# Shaping a nanobody interface against an Oscillospiraceae UPF0102 protein

A glutamate on a β-strand, met by arginines from separate loops of the starting nanobody, is the most distinctive residue of this binding site. It belongs to the target, the UPF0102 protein SAMN02910406_01654 from Oscillospiraceae, and lies beside a patch of leucine and isoleucine bordered by lysine-bearing loops. Every structure and outcome described here is a computed prediction, and none is a laboratory measurement.

Target sequence: MQKKQNSRDIGEDYVCGYLRENGYEILERNFTVRGGEIDIIASQGNKIAFVEVKTRKVGALTTGESAITYTKKQRLIKTARVYLSKKNIKAFCRFDVAVVHHDGGKVVFFKYYRSAFDASSK

Starting nanobody: QVQLVEYGGGSVQAGGYLRLSCVASGSTFYILRRGWYRQAPGKERELVASINVGGSTKYADSVKGRFTISRDNAKNTVYLQMNSLKPEDTAVYYCAARRIGSSYFSYWGQGTQVTVSS

Here is the predicted structure of the unmutated complex.
Amino acid sequence: MQKKQNSRDIGEDYVCGYLRENGYEILERNFTVRGGEIDIIASQGNKIAFVEVKTRKVGALTTGESAITYTKKQRLIKTARVYLSKKNIKAFCRFDVAVVHHDGGKVVFFKYYRSAFDASSK
Amino acid sequence: QVQLVEYGGGSVQAGGYLRLSCVASGSTFYILRRGWYRQAPGKERELVASINVGGSTKYADSVKGRFTISRDNAKNTVYLQMNSLKPEDTAVYYCAARRIGSSYFSYWGQGTQVTVSS
């Protein structure tokens, strides 16, 4: 049985706070459909940002932040299109990545990558 | 062009309840947040509640725990359930909508009167 929800919640909560402080409006968290999931969906200006959150606890046996694979990128793009269709939204889109490391319940490293890829990226 | 029409206003005694609805029509593809404002005579229009496309809500402190905003995407309608009404809730209630790219509400309904008597 897997007990990773608290670490994931720490990262996502931190990223949501960061986004709100930087003028984003959070539209949805953990949007899930068959074949894909998006961690955070937020709007800023005339764009909707689809954000992948990579969270690692300091001292974990696995070192966390591999690059997002082509297959994962395609799943994110497909899932974003489903979201826009379900919500009946027309908007320009952006795909962002946030990296969070935490220790003792505190965030000790954070980096946010705007436009880490776009829908035309290979 | 977005058109908003409010329904459900009226008169009730204090402690009562009302449900307002707001139907949107037109080019609604760009609307990310919808809300309710109210204006009492001689006062500024104030936010009561708002809700975005993902269901995230905001409430004025004076209505928290008493009012609930919700939405029905299939009917393109937003609701305001108003419970435990007080005389100070008496106002014209306006439906409002905010499009992507704007930081403020720019579409407004005509308003519906809510009167709460003691």

Residues are numbered sequentially along each chain, without an antibody numbering scheme. At the outset, binder Arg33 and Arg98 form salt bridges with target Glu25. Of the binder's recognition loops, CDR1 lies against target Asn88 to Lys90, CDR2 covers target Leu27, and CDR3 meets target Gly45 to Lys47. Each step applies one or more swaps to the incumbent, the best design up to that point.

## 1. Ser56Met

In simulations of the complex, the Ser56Met variant is predicted to bind more favorably than the starting design. Binder Ser56, in CDR2, only grazes target Ile26, whereas methionine lies against both Ile26 and Leu27. Its longer, flexible side chain probably covers nonpolar surface that serine cannot reach. The variant becomes the incumbent.

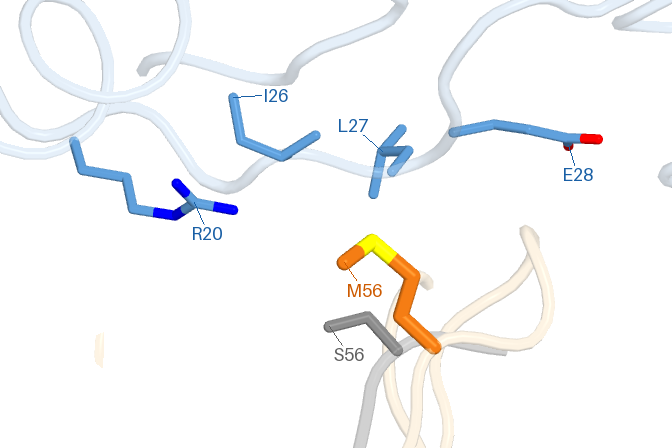
Ser56Met beside target Ile26 and Leu27, with the old side chain in gray, the new one in orange and target residues in blue. Only one of the repeated predictions is pictured each time, with dashes for its possible hydrogen bonds; some don't hold up in repeat predictions, and the text doesn't count them.

## 2. Val53Phe

Val53Phe brings a large loss of predicted affinity. Binder Val53, in CDR2, nestles against target Leu27 and Ile89, and with phenylalanine there the nanobody cannot be placed reliably. Both side chains are hydrophobic, so the likely difficulty is shape: a space that suits a compact, branched group may not admit a rigid ring. Valine stays.

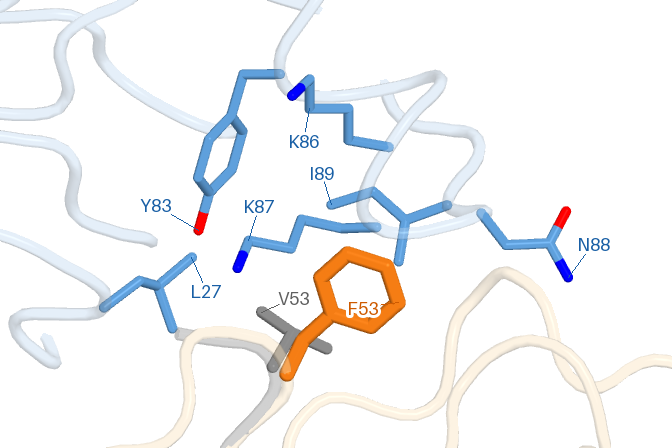
Val53Phe laid onto the incumbent's pose, near target Leu27, Tyr83, Lys87 and Ile89.

## 3. Gly54Arg

After Gly54Arg, the modelled interface is plausibly much less stable. Binder Gly54, in CDR2, sits at the edge of contact with target Leu27, Glu28, Tyr83 and Lys87. Arginine might in principle pair with Glu28, but no dependable binding arrangement emerges. There may be too little room for it, or the loop may need a backbone shape that glycine adopts easily. The swap is discarded.

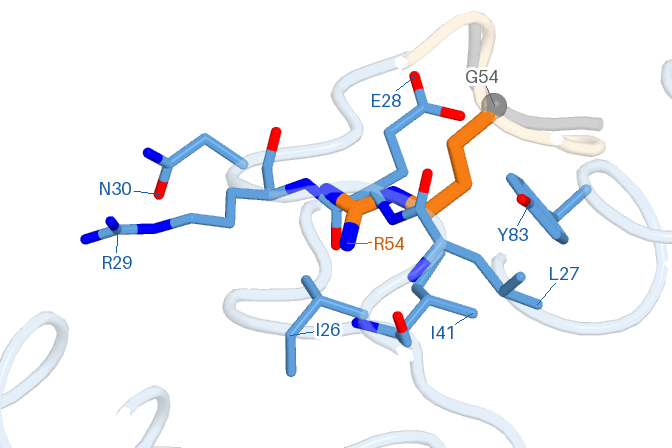
Gly54Arg superposed on the incumbent's pose, near target Leu27, Glu28 and Tyr83.

## 4. Arg33Lys + Gly54Gln

With Arg33Lys + Gly54Gln, computed binding drops sharply. In the incumbent, Arg33 of CDR1 pairs with target Glu25 and binder Gly54 skims the surface, but the variant's position is too uncertain to assign contacts. Lysine keeps the charge while giving up arginine's reach and broad hydrogen-bonding group, and glutamine again adds bulk at position 54. Either could be responsible, and neither is kept.

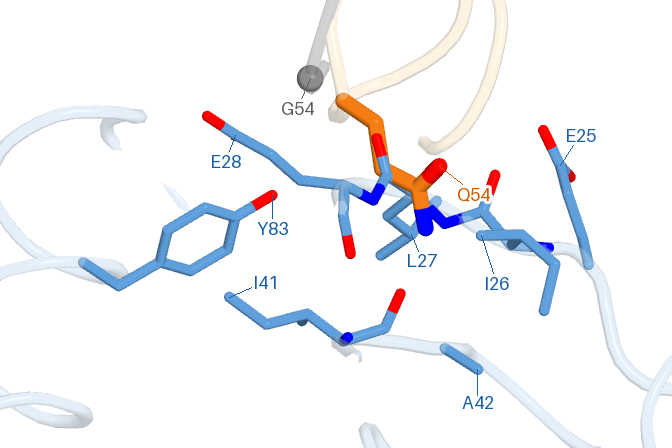
Gly54Gln laid onto the incumbent's pose, with target Glu25, Leu27, Glu28 and Tyr83.

## 5. Val53Glu

In the Val53Glu variant, the binder's predicted hold is far weaker. Valine's fit against target Leu27 and Ile89 gives way to a complex with no well-defined geometry. Burying a carboxylate among these nonpolar residues would strip it of water, a cost that nearby target Lys87 apparently does not repay. Together with step 2, this suggests that position 53 needs to be both compact and hydrophobic, and valine is retained.

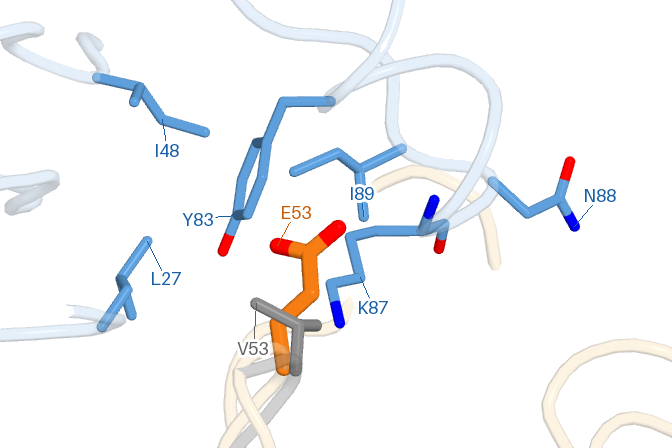
Val53Glu overlaid on the incumbent's pose, among target Leu27, Ile48, Lys87 and Ile89.

## 6. Tyr30Gly

The Tyr30Gly variant is predicted to bind less favorably than the incumbent. Binder Tyr30, in CDR1, rests on target Lys90, while glycine makes a backbone hydrogen bond to that residue instead. Binder Phe29 loses its own backbone bond to Lys90 and shifts from target Asn88 to Ala91 and Phe92, and binder Leu32 picks up target Ile48. The hydrogen bond has thus only moved along the loop, and the new packing seemingly fails to replace the tyrosine ring. Tyr30 stays.

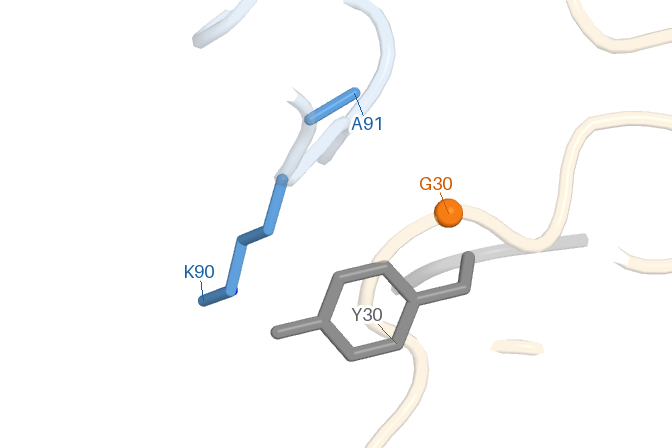
Tyr30Gly next to target Lys90 and Ala91.

## 7. Asn52Tyr + Gly101Asn

Asn52Tyr + Gly101Asn gives a steep loss of predicted affinity. Binder Asn52, in CDR2, hydrogen-bonds to target Glu25 and the backbone of Ile26 while touching Leu27. Binder Gly101, in CDR3, bonds backbone to backbone with target Gly45. The variant has no trustworthy placement, perhaps because tyrosine cannot reproduce the short amide's bonds, or because a side chain at 101 disturbs the close backbone approach. The effects cannot be separated, and both swaps are dropped.

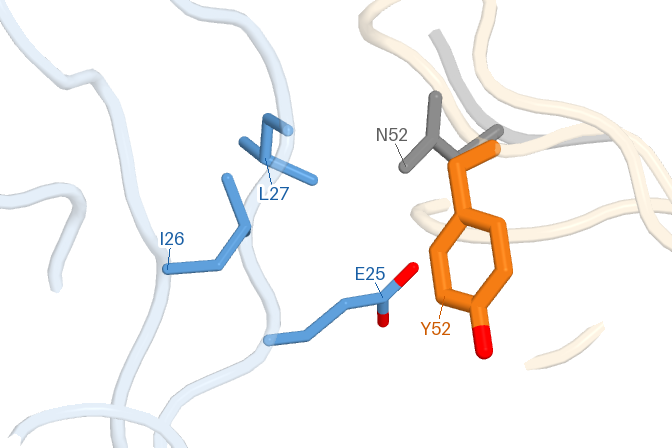
Asn52Tyr laid onto the incumbent's pose, against target Glu25, Ile26 and Leu27.

## 8. Leu32Glu + Gly101Phe

The interface after Leu32Glu + Gly101Phe is expected to be far less stable. Previously, Leu32 of CDR1 contacts target Ile89 and binder Gly101 bonds to target Gly45, but now the nanobody docks differently. Its Phe101 lies against target Ile77, Arg81, Leu84 and Ala119. Its Glu32 bonds to the backbone of Ala119 but sits close to the like charge of target Asp118. These contacts probably reflect displacement from a better-fitting site, for which neither swap alone can be blamed. The incumbent stands.

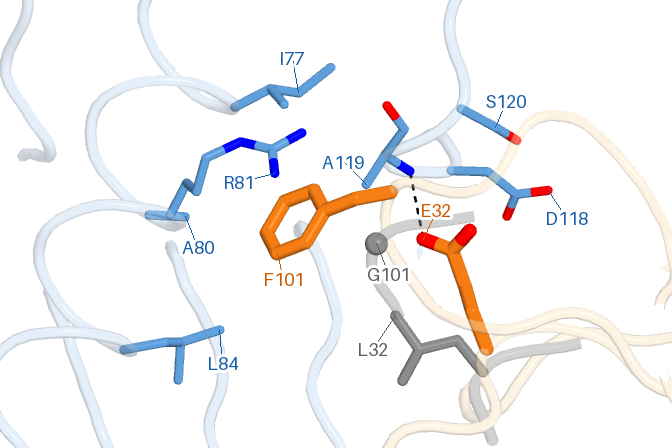
Leu32Glu + Gly101Phe with the old binder laid onto the new pose, near target Ile77, Arg81, Leu84, Asp118 and Ala119.

## 9. Arg98Lys

With Arg98Lys, modelled binding holds roughly steady. Binder Arg98, in CDR3, forms a salt bridge with target Glu25, whereas lysine makes no persistent contact. This particular bridge therefore appears dispensable, possibly because lysine still offers positive charge near the glutamate and binder Arg33 remains available. With no clear gain, the incumbent keeps arginine.

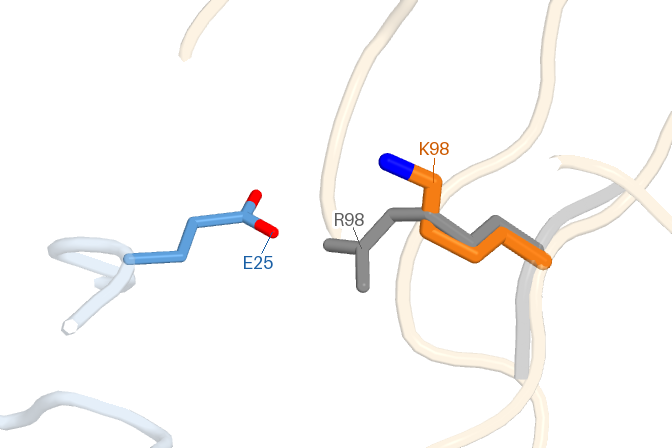
Arg98Lys and target Glu25.

## 10. Gly54Gln + Ile100Ser

In the Gly54Gln + Ile100Ser variant, the computed hold on the target is much weaker. Binder Ile100, in CDR3, leans on target Asn46 and Lys47 in the incumbent, while the variant finds no convincing orientation. Serine would supply less nonpolar surface there. However, Gly54Gln also features in the large loss of step 4, so the isoleucine's own contribution is unresolved. Neither swap is carried forward.

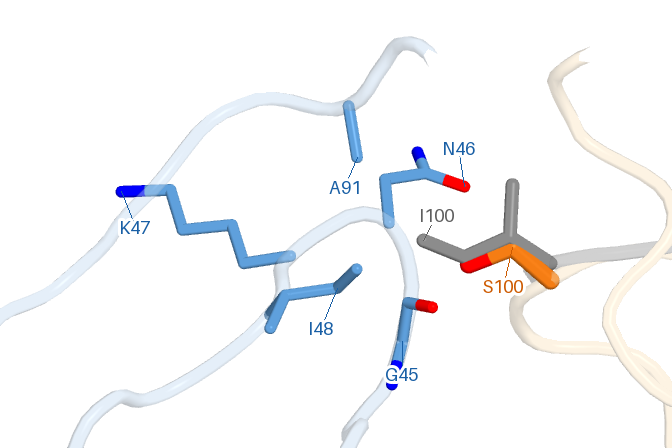
Ile100Ser superposed on the incumbent's pose, beside target Asn46, Lys47, Ile48 and Ala91.

## 11. Phe29Gly + Arg34Met

Phe29Gly + Arg34Met, both in CDR1, yields a gain in predicted affinity. Binder Gly29 gives up the ring's contacts with target Asn88 and Lys90 but preserves the backbone hydrogen bond to Lys90. Binder Tyr30 and Ile100 both gain contact with target Ala91, while position 34 has no lasting contact before or after. Removing the ring may let the loops settle closer, although methionine could equally act from within the nanobody. Both swaps enter the incumbent.

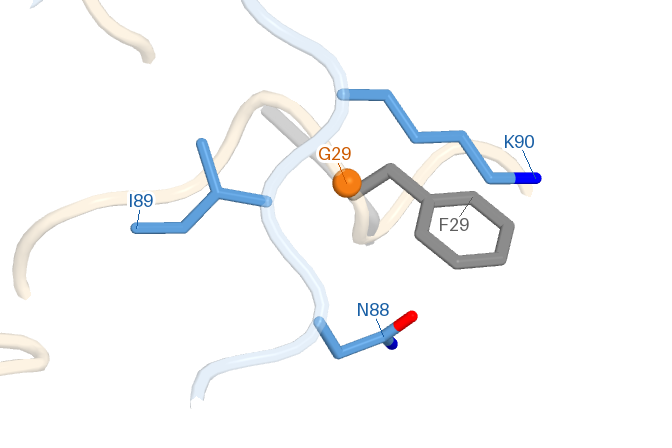
Phe29Gly alongside target Asn88, Ile89 and Lys90.

## 12. Tyr30Asp + Asn52Tyr

After Tyr30Asp + Asn52Tyr, the predicted interface is much less stable. The swaps remove the binder ring that covers target Lys90 and Ala91 and the amide that bonds to target Glu25 and Ile26, and no reliable complex results. Any attraction between aspartate and Lys90 is apparently insufficient. The result agrees with steps 6 and 7 without apportioning the loss, and the incumbent is unchanged.

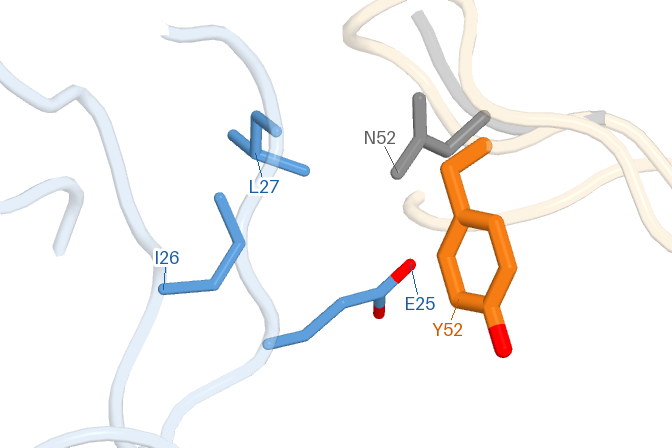
Asn52Tyr overlaid on the incumbent's pose, with target Glu25, Ile26 and Leu27.

## 13. Asn52Leu + Gly54Pro

With Asn52Leu + Gly54Pro, predicted binding falls steeply. The nanobody's placement is again uncertain, so any explanation rests on the old contacts. Leucine is close to asparagine in size, but its side chain cannot hydrogen-bond to target Glu25 or Ile26. Proline constrains the CDR2 backbone where glycine passes near target Leu27 and Tyr83. Either change could unseat the loop, and both are set aside.

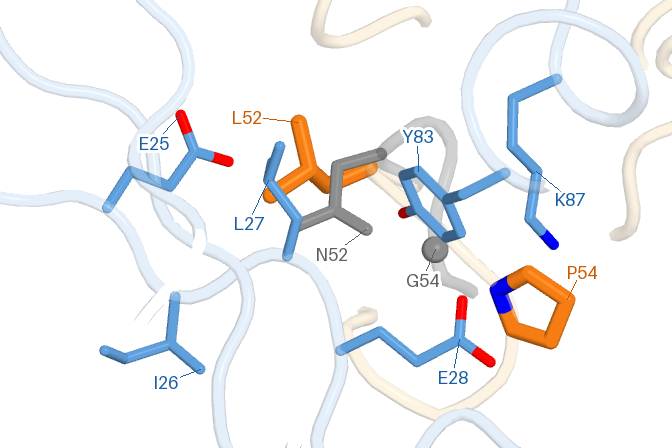
Asn52Leu + Gly54Pro laid onto the incumbent's pose, near target Glu25 to Glu28, Tyr83 and Lys87.

## 14. Leu32Ile + Tyr104Ser

In the Leu32Ile + Tyr104Ser variant, the binder's modelled hold is stronger. Binder Leu32 touches target Ile48 in the current incumbent, whereas isoleucine meets target Leu27 and Ser43, and binder Val53 regains contact with target Ile89. Branching closer to the backbone may fit this patch better while keeping it hydrophobic. Position 104, in CDR3, makes no consistent contact in either form, though an indirect contribution cannot be excluded. The pair is carried forward.

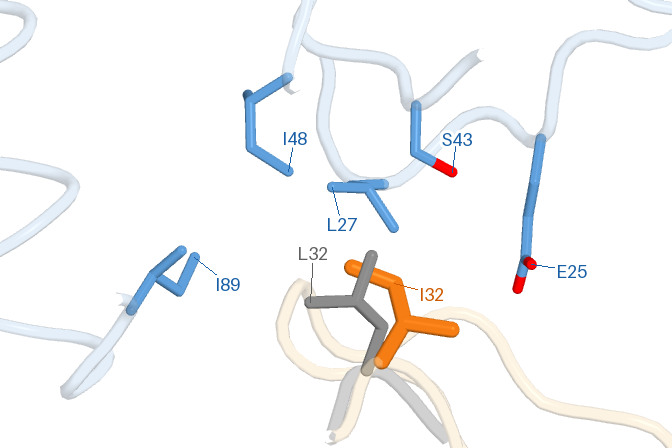
Leu32Ile among target Leu27, Ser43, Ile48 and Ile89.

## 15. Gly29Asn + Ser104Gly

The Gly29Asn + Ser104Gly variant is expected to bind less favorably than the incumbent. Binder Asn29 keeps the backbone bond to target Lys90 and adds packing against it. Elsewhere, however, binder Tyr30, Ile32 and framework Asn73 lose contact with target Ala91, Ser43 and Lys87, respectively. A side chain at 29 may nudge CDR1 out of place, or glycine may loosen CDR3, so that a local addition comes with wider losses. Neither swap is kept.

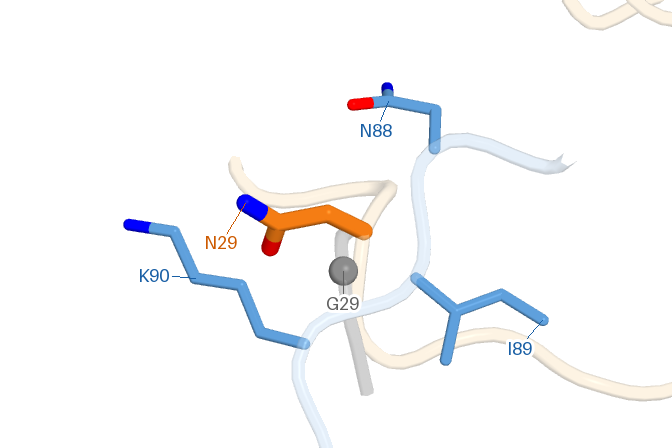
Gly29Asn beside target Asn88, Ile89 and Lys90.

## 16. Arg98Asn

Arg98Asn produces a loss of predicted affinity. The salt bridge to target Glu25 disappears without replacement, and binder Ile32 and Val53 lose their respective contacts with target Ser43 and Ile89. Lysine also lacks the bridge in step 9 yet is tolerated, which suggests that positive charge or side-chain length matters more than the direct pairing. That comparison spans different incumbents and so remains tentative. Arginine stays.

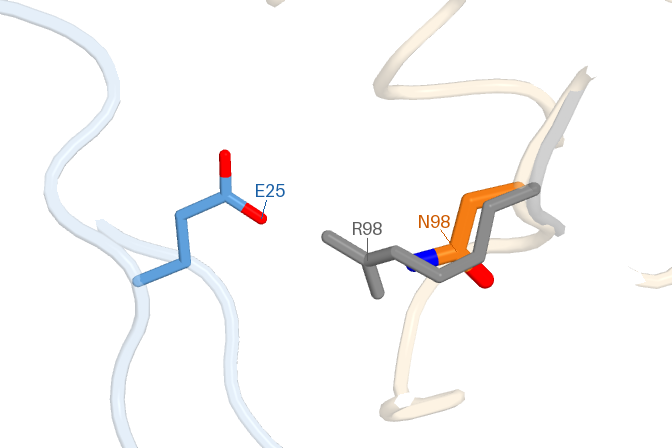
Arg98Asn and target Glu25.

## The resulting design and what the target favors

The best design overall comes from step 14 and carries Phe29Gly + Leu32Ile + Arg34Met + Ser56Met + Tyr104Ser. It is predicted to bind far better than the starting nanobody, with a confidently modelled interface.

Final nanobody: QVQLVEYGGGSVQAGGYLRLSCVASGSTGYIIRMGWYRQAPGKERELVASINVGGMTKYADSVKGRFTISRDNAKNTVYLQMNSLKPEDTAVYYCAARRIGSSSFSYWGQGTQVTVSS

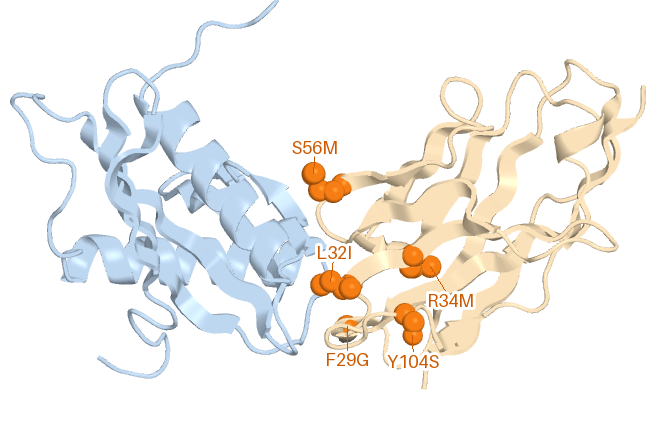
The whole final complex, with the target in pale blue, the binder in pale orange and side chains that differ from the start as orange spheres.

The predictions favor a binder that surrounds target Leu27 with well-fitted nonpolar side chains: isoleucine at 32, a compact valine at 53, and methionine at 56, which also covers target Ile26. Only the methionine's benefit is isolated by a single swap, since Ile32 arrives with Ser104, and Gly29 with Met34. Around target Glu25, the preferred binder has Arg33, the hydrogen-bonding amide of Asn52, and a long, positively charged residue at 98.

On the flanking loops, the favored design uses Gly29 and Gly101 for backbone bonds to target Lys90 and Gly45, with aromatic Tyr30 and aliphatic Ile100 meeting at target Ala91. Binder framework residues Asn73 and Asn76 add contacts with target Lys87 and Asn88.

The predictions argue against an aromatic ring or negative charge at 53, removing the ring at 30, arginine at 54 and asparagine at 98. Every variant that replaces Asn52, Gly54 or Gly101 fares far worse, as does the one with glutamate at 32, although most of that evidence comes from paired swaps. On balance, the predictions favor keeping the binder small where it approaches this target closely, preserving its polar partners for Glu25, and extending hydrophobic contact at the edge of the Leu27 patch.